# Substitutions in a nanobody against a DUF3299 domain-containing protein

Target, a DUF3299 domain-containing protein: MTARMAAMFGLVLVAAGAAAAQEGELWEPATTTAMAITGRVTFAPDRITFGNRASLPLEPAGEIPNFRAEGQRVTAALYRVTEPANPVLLRGSRLCAQGRPVRAIVVWQPPPIGAAPPGPSRAMAAFSSQTTPQEAEAAGSCGTFHYEVPQPRGPR

Starting nanobody, numbered sequentially: QVQLQESGGGLVQPGGSLRLSCTASESNIKIIFMGWYRQISGKERELVARIFDPDSDIDYSDSVKGRFTITRDNTKNTVYLQMNSLKRGDTAVYYCNALVFYSERYKDIWGQGTQVTVSS

A model of the two together, with the target as the first chain:
Amino acid sequence: MTARMAAMFGLVLVAAGAAAAQEGELWEPATTTAMAITGRVTFAPDRITFGNRASLPLEPAGEIPNFRAEGQRVTAALYRVTEPANPVLLRGSRLCAQGRPVRAIVVWQPPPIGAAPPGPSRAMAAFSSQTTPQEAEAAGSCGTFHYEVPQPRGPR
Amino acid sequence: QVQLQESGGGLVQPGGSLRLSCTASESNIKIIFMGWYRQISGKERELVARIFDPDSDIDYSDSVKGRFTITRDNTKNTVYLQMNSLKRGDTAVYYCNALVFYSERYKDIWGQGTQVTVSS
């Protein structure tokens, strides 16, 4: 059964179980930072996978209802990295400084600006701190990355 | 704090050439890429050229391929944009742009911009 999360986005993809682990939501880079460092991301509540196929295991850890990002307050989703690590990504880069494992990923949907694209946007911030962050620029923040979720293509 | 120092803009006739340069201010940074965007009056900022470290991959916009060349100085932290066969449509403010890793995070840095005017 393909459970579509009633979202609540949030961005809670199918939380139930997934004996078959959700395929994940595809995130195409929307900023040069995301393009250069992570590439295309596959995001699921239990795992984030980067463009070079490196990945981090995740566990949902609730919401942050007044998370500050880019001058706005948004409800963000907090994910703990269950096996903290800082893998090599595109061009030898990493999410955080060498020697600083990624401990949390915070995800939100940025508000639309002007003539917004037809699909949803996603943003994430990576943190090397265990403290629940209240903003994208909090201590231990390693950077913020922006993406679009591609729309399904119709038949050719 | 990393700053980008641009130079080389100015007034030139159609068919002429200009060379832009851009230097990042800090010596202890990791540069992911450097390059230029431009803003033509009344339009949104658009990529012109970008060169990546360390593999030297280059992106050019289609509108400048074959006419503009980006290069990196091996003494580091400086890139050049050689702009040949300039057209009136190249008139814009050119902004240096870099992605760096500095002070334990990624930073997307922009210069102040330099005017390039192609006019007879």
């Amino acid at each position: 059964m393909t459970a579509r999360m009633a979202a609540m986005f949030g961005l809670v993809l199918v939380a139930a179980g997934a004996a078959a682990a959700q395929e994940g939501e595809l995130w195409e880079p929307a900023t040069t930072t995301a393009m250069a460092i992570t590439g295309r991301v596959t995001f699921a509540p239990d795992r984030i996978t980067f463009g070079n196929r490196a990945s981090l295991p995740l566990e949902p850890a609730g919401e942050i209802p007044n998370f500050r990002a880019e001058g706005q307050r948004v409800t963000a989703a907090l994910y703990r990295v269950t096996e903290p690590a800082n893998p090599v990504l595109l061009r030898g880069s990493r999410l955080c400084a060498q020697g600083r494992p990624v401990r949390a990923i915070v995800v939100w949907q940025p508000p639309p600006i002007g003539a917004a694209p037809p699909g949803p946007s996603r943003a994430m911030a990576a943190f090397s701190s265990q403290t629940t962050p209240q903003e994208a620029e909090a201590a231990g923040s390693c950077g913020t990355f922006h993406y679009e979720v591609p729309q399904p293509r119709g038949p050719r | 704090q990393v700053q980008l120092q641009e130079s080389g803009g100015g007034l030139v006739q159609p068919g002429g050439s200009l060379r832009l340069s851009c230097t990042a201010s800090e010596s202890n940074i990791k540069i992911i890429f450097m390059g230029w965007y431009r803003q033509i009056s009344g339009k949104e900022r658009e990529l012109v050229a970008r060169i990546f470290d360390p593999d030297s991959d280059i992106d050019y916009s289609d509108s400048v391929k074959g006419r503009f060349t980006i290069t990196r100085d091996n003494t580091k932290n400086t890139v050049y944009l050689q702009m040949n066969s300039l057209k009136r449509g190249d008139t814009a403010v050119y902004y240096c742009n870099a992605l760096v890793f500095y002070s334990e995070r990624y930073k997307d840095i922009w210069g102040q911009g330099t005017q390039v005017t192609v006019s007879s």

All structures and binding changes were computed predictions, not laboratory measurements.

## Step 1: F52->M + D53->Y

In the binder's CDR2, F52 rested against target M35 and R91, while D53 grazed R91. The variant scored below the starting design, which remained the template, the best design so far. M52 met target A36 and R91, Y53 stayed marginal, and binder R50 reached target T32. Losing the aromatic ring at 52 may have hurt, but neither substitution was tested alone.

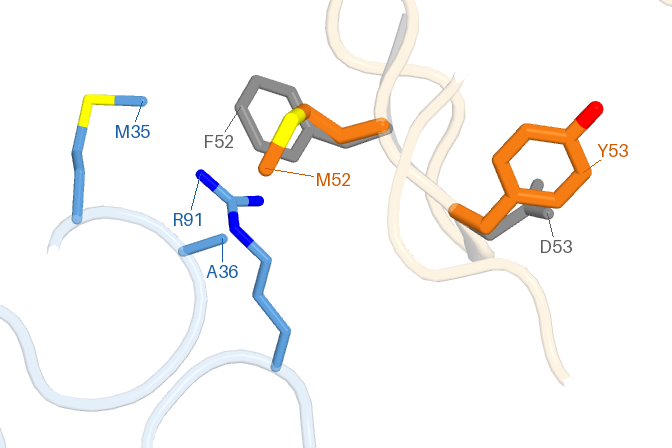
F52->M + D53->Y near target M35, A36 and R91, with old side chains gray, new ones orange and target residues blue. These views use one predicted model apiece and draw its polar contacts as dashes; a bond that most other predictions lack is treated as absent in the text.

## Step 2: F52->Y

The binder ring lying against target M35 and R91 gained a hydroxyl. Predicted binding was essentially unchanged, and the template stayed. Y52 kept both partners, suggesting that the ring did the work.

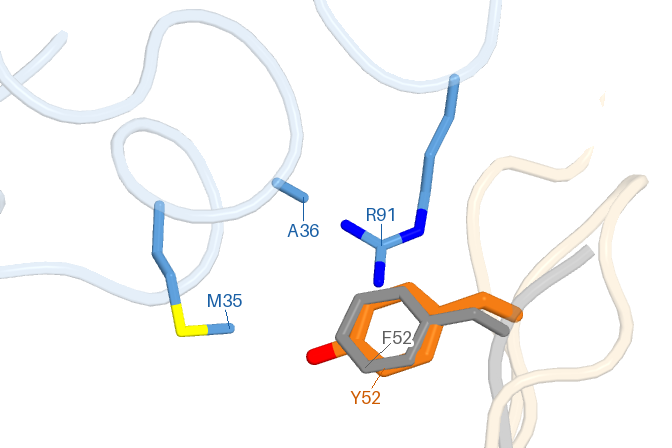
F52->Y beside target M35, A36 and R91.

## Step 3: F52->Y + D108->E

The same substitution beside target M35 and R91 was paired with a longer acid in CDR3, where D108 brushed target T32 and T33. The pair scored about level with the template and was not kept. E108 hydrogen-bonded to target T33 and binder R50 met target T32, but Y52 lost target M35. These changes may have offset one another.

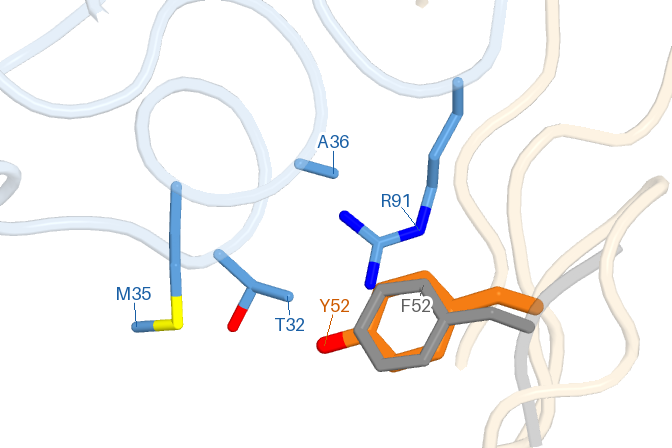
F52->Y with target T32, M35, A36 and R91.

## Step 4: D57->I

D57 in CDR2 formed a salt bridge with target R91. Isoleucine was predicted to weaken binding and was dropped. It made no lasting target contact, so the likely cost was the lost charge pairing.

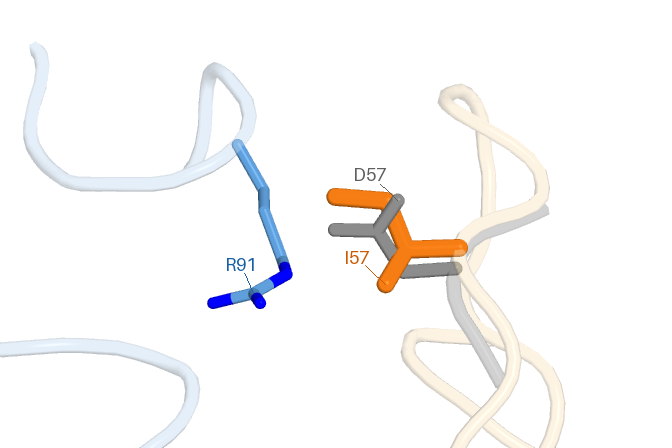
D57->I near target R91.

## Step 5: D108->E

Binder D108, at the fringe of target T32 and T33, was now lengthened alone. The variant performed much like the template in silico and did not replace it. E108 only skimmed target T33, consistent with a peripheral position that accepted either acid.

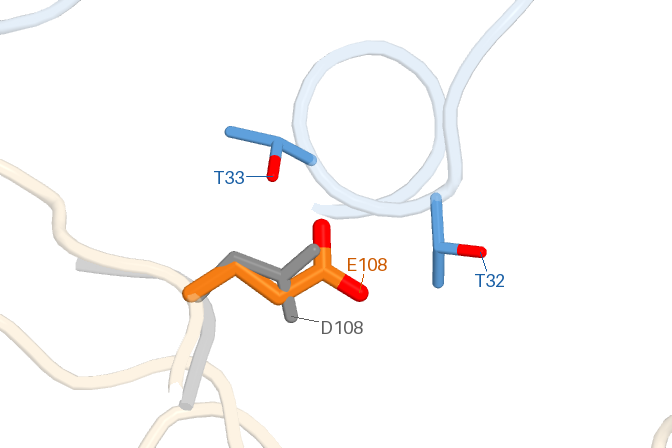
D108->E near target T32 and T33.

## Step 6: F33->G

F33 in CDR1 lay against T32 and A36 in a helical part of the target. The glycine variant scored far below the template and was discarded. It could not be placed reliably on the target. Removing the side chain probably left a gap against the helix and may have loosened the binder's backbone.

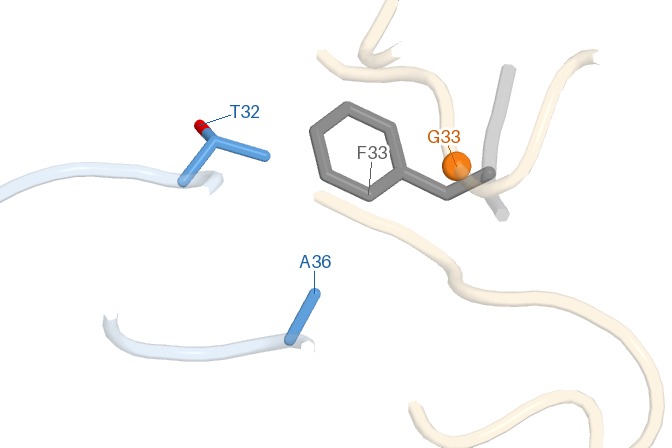
F33->G beside target T32 and A36.

## Step 7: D55->G

D55 supplied CDR2's other salt bridge to target R91. Glycine left predicted binding about the same, and the template stood. G55 had no persistent target contact, which suggested that this bridge was more dispensable than the one from binder D57.

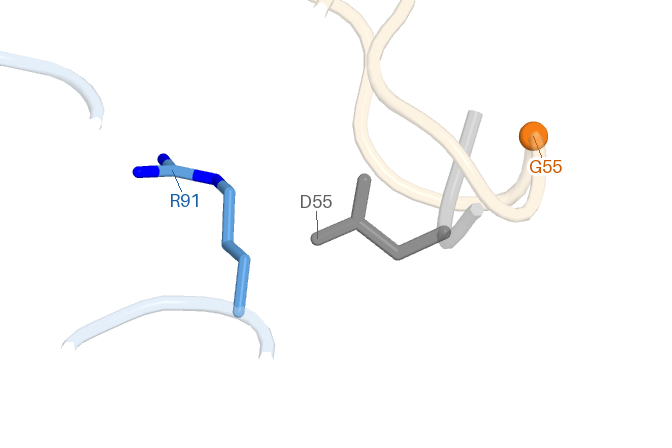
D55->G near target R91.

## Step 8: K30->R + F52->N

K30 in CDR1 lightly touched target G92 and S93, while binder F52 leaned on target M35 and R91. The variant was a far poorer predicted binder and was set aside. Its position on the target was uncertain. Trading a broad ring for a small polar amide seemed the likelier cause, although K30->R could have contributed.

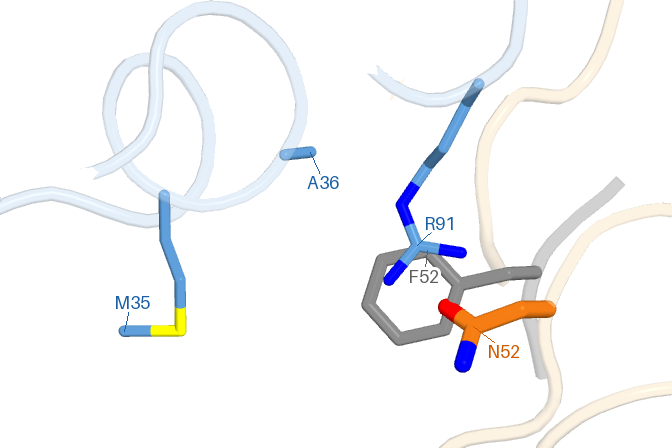
F52->N beside target M35, A36 and R91.

## Step 9: D55->E

Binder D55, paired with target R91, was extended by one methylene group. The result scored on a par with the template and was not adopted. E55 made only glancing contact with that arginine, again implying that this salt bridge mattered little.

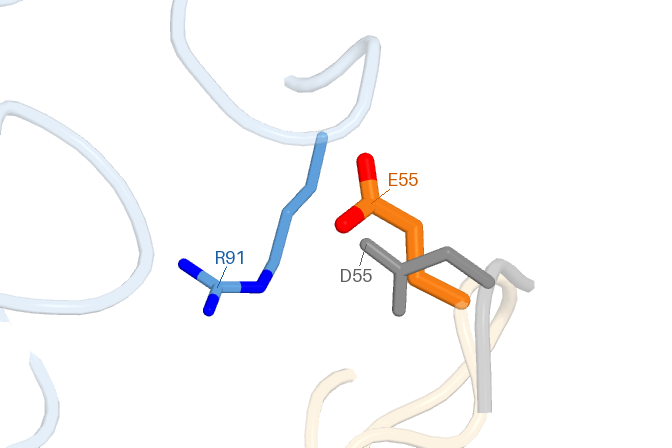
D55->E near target R91.

## Step 10: D55->V + Y106->E

Binder D55 bridged to target R91. Y106 in CDR3 nestled among target I37, R94, L95 and F145, hydrogen-bonded to the R94 backbone, and paired backbone to backbone with target C142. The variant heavily underperformed the template in silico and was dropped. No dependable binding geometry emerged. Since position 55 had tolerated other substitutions, a charge in the largely hydrophobic site around binder 106 was the main suspect, though it was not isolated.

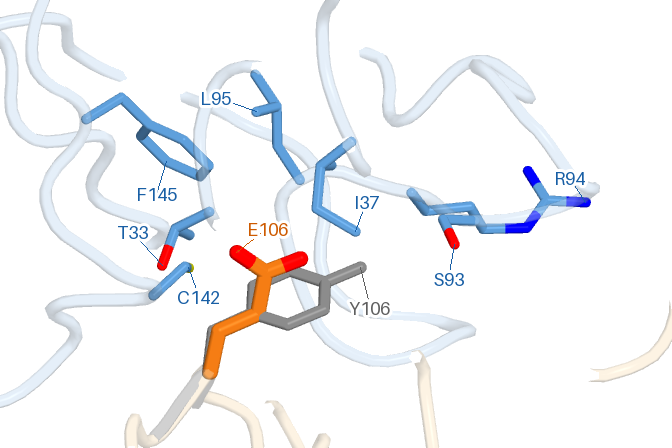
Y106->E laid onto the template's pose, among target I37, R94, L95, C142 and F145.

## Step 11: F52->R + Y106->F

Binder F52, against target M35 and R91, became arginine, while binder Y106, hydrogen-bonded to the target's R94 backbone, lost its hydroxyl. The pair was predicted to bind far worse and was rejected. The complex was too uncertain to read contacts from. Repulsion between binder R52 and target R91, loss of the hydrogen bond, or both could have been responsible.

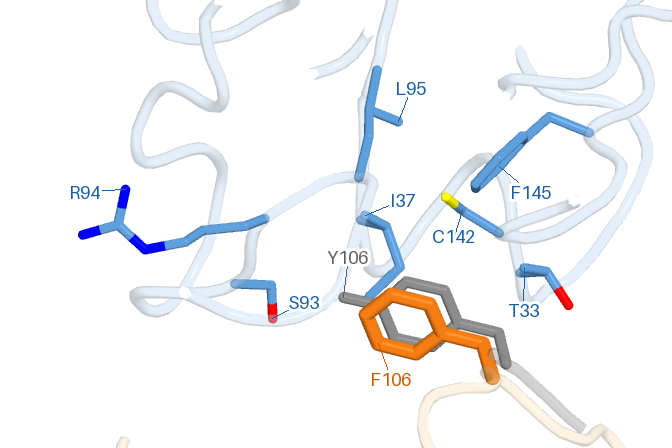
Y106->F overlaid on the template's pose, with target I37, R94, L95, C142 and F145.

## Step 12: D57->E

Binder D57, a partner of target R91, was lengthened with its charge intact. Predicted binding hardly moved, so the template was retained. E57 preserved the salt bridge. Alongside step 4, this suggested that charge mattered more here than length.

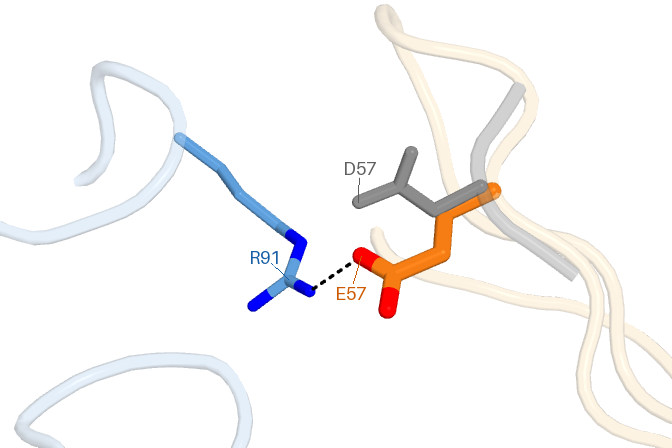
D57->E near target R91.

## Step 13: L99->W + D108->K

In CDR3, L99 sat against target T33 and I37, and D108 grazed target T32 and T33. The variant scored far below the template and was not kept. It had no trustworthy placement. Tryptophan may have been too bulky beside the helix, but the charge reversal could also have hurt.

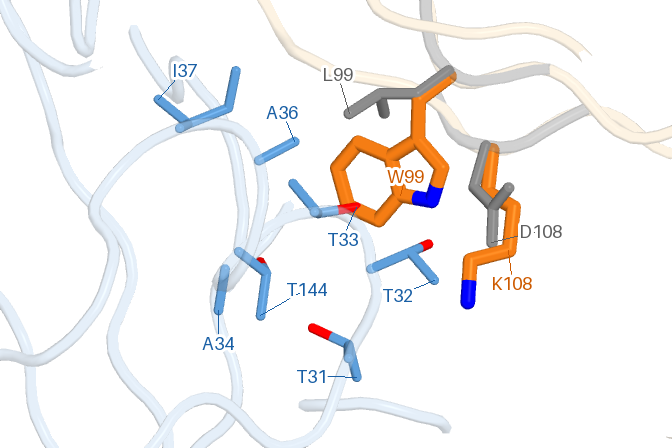
L99->W + D108->K laid onto the template's pose, near target T32, T33, A36 and I37.

## Step 14: Y106->H + K107->R

Binder Y106 filled the site lined by target I37, R94, L95 and F145, whereas binder K107 had no stable target partner. The pair underperformed in silico, leaving the template in place. H106 kept the hydrogen bonds to the target's R94 and C142 backbones but packed only against I37, and binder R107 stayed unengaged. Hydrogen bonds alone apparently could not replace the larger ring's packing, though the substitutions were not separated.

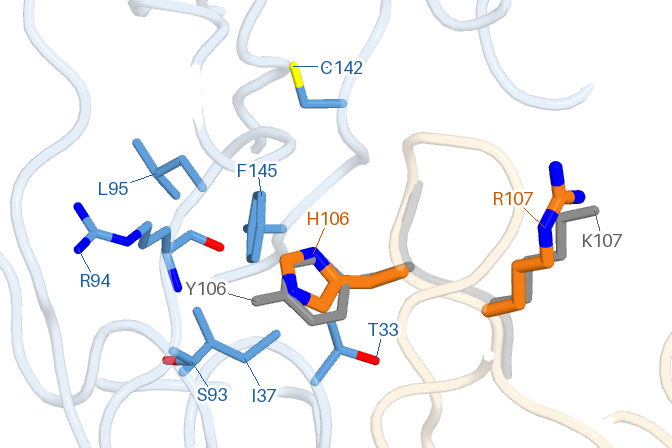
Y106->H + K107->R with target I37, R94, L95, C142 and F145.

## Step 15: F33->L

Binder F33, against target T32 and A36, became a smaller hydrophobic residue. The variant was predicted to bind better and became the template. L33 contacted only target T32, and binder framework residue Y37 gained a hydrogen bond to that threonine. Unlike glycine, leucine plausibly preserved enough packing while letting the helix settle more favorably.

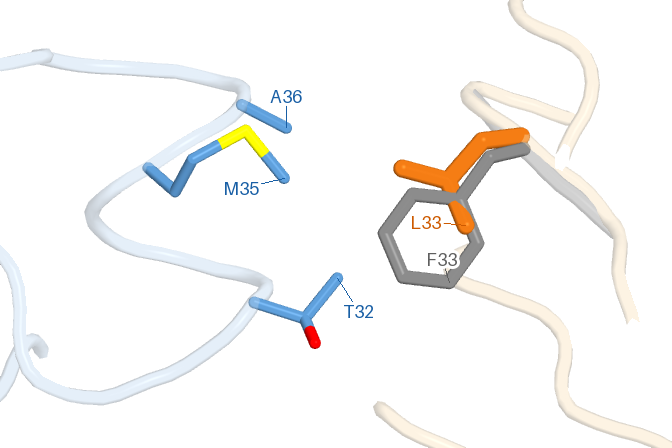
F33->L beside target T32, M35 and A36.

## Step 16: P54->A + S56->G

In CDR2, P54 just brushed target R91, and S56 made no sustained target contact. The pair scored above the L33 template and was carried forward. A54 and G56 were no more engaged, while binder I32 lost its packing against target I37 and binder R105 its hydrogen bond to target S141. The contacts did not explain the gain, though a more flexible loop was one possibility.

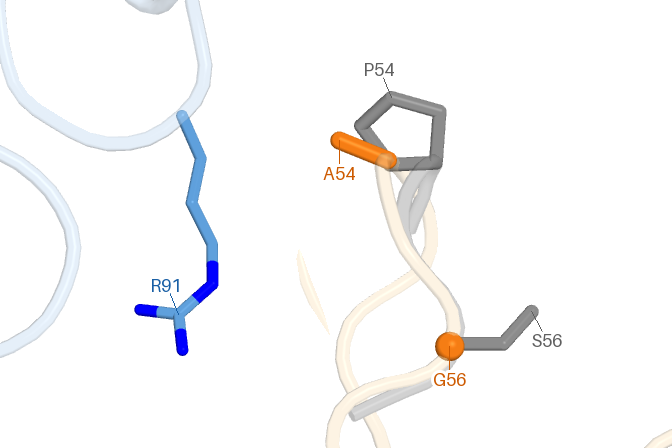
P54->A + S56->G near target R91.

## The resulting design: F33->L + P54->A + S56->G

The best design overall was predicted to bind far better than the start, with a confidently modelled interface.

Final sequence: QVQLQESGGGLVQPGGSLRLSCTASESNIKIILMGWYRQISGKERELVARIFDADGDIDYSDSVKGRFTITRDNTKNTVYLQMNSLKRGDTAVYYCNALVFYSERYKDIWGQGTQVTVSS

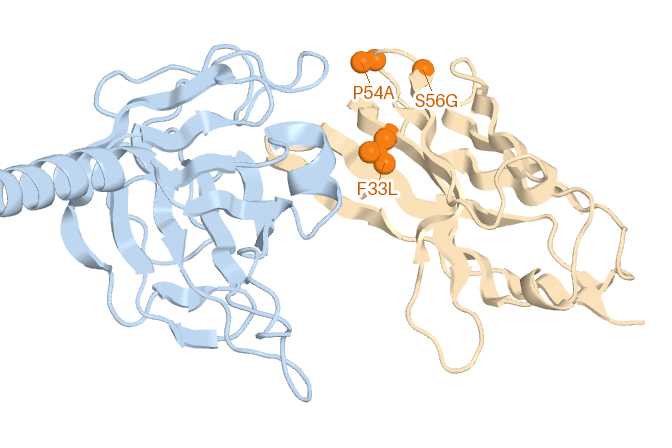
The final complex, with the target pale blue, the binder pale orange and side chains differing from the start as orange spheres.

## What the predictions favored

The predictions favored hydrophobic side chains of suitable size against the target's helical patch. At binder 33, leucine outscored phenylalanine, and binder L99 lay against target T32, T33 and I37. Position 52 suited phenylalanine or tyrosine beside target M35 and R91. Tyrosine fared best at 106, combining broad packing with hydrogen bonds to the target backbone.

Around this core, an acid at binder 57 was favored for pairing with target R91, whereas 55 was more permissive. Alanine at 54 and glycine at 56 helped as a pair. Binder F101 rested on target C96 and A97, and binder E104 and R105 formed salt bridges with target R100 and E137, respectively, but these positions were never varied.

The predictions argued against glycine at 33 and isoleucine at 57. On the less certain evidence of paired substitutions, they also disfavored a nonaromatic residue at 52, replacing Y106, and combining extra bulk at 99 with a positive charge at 108.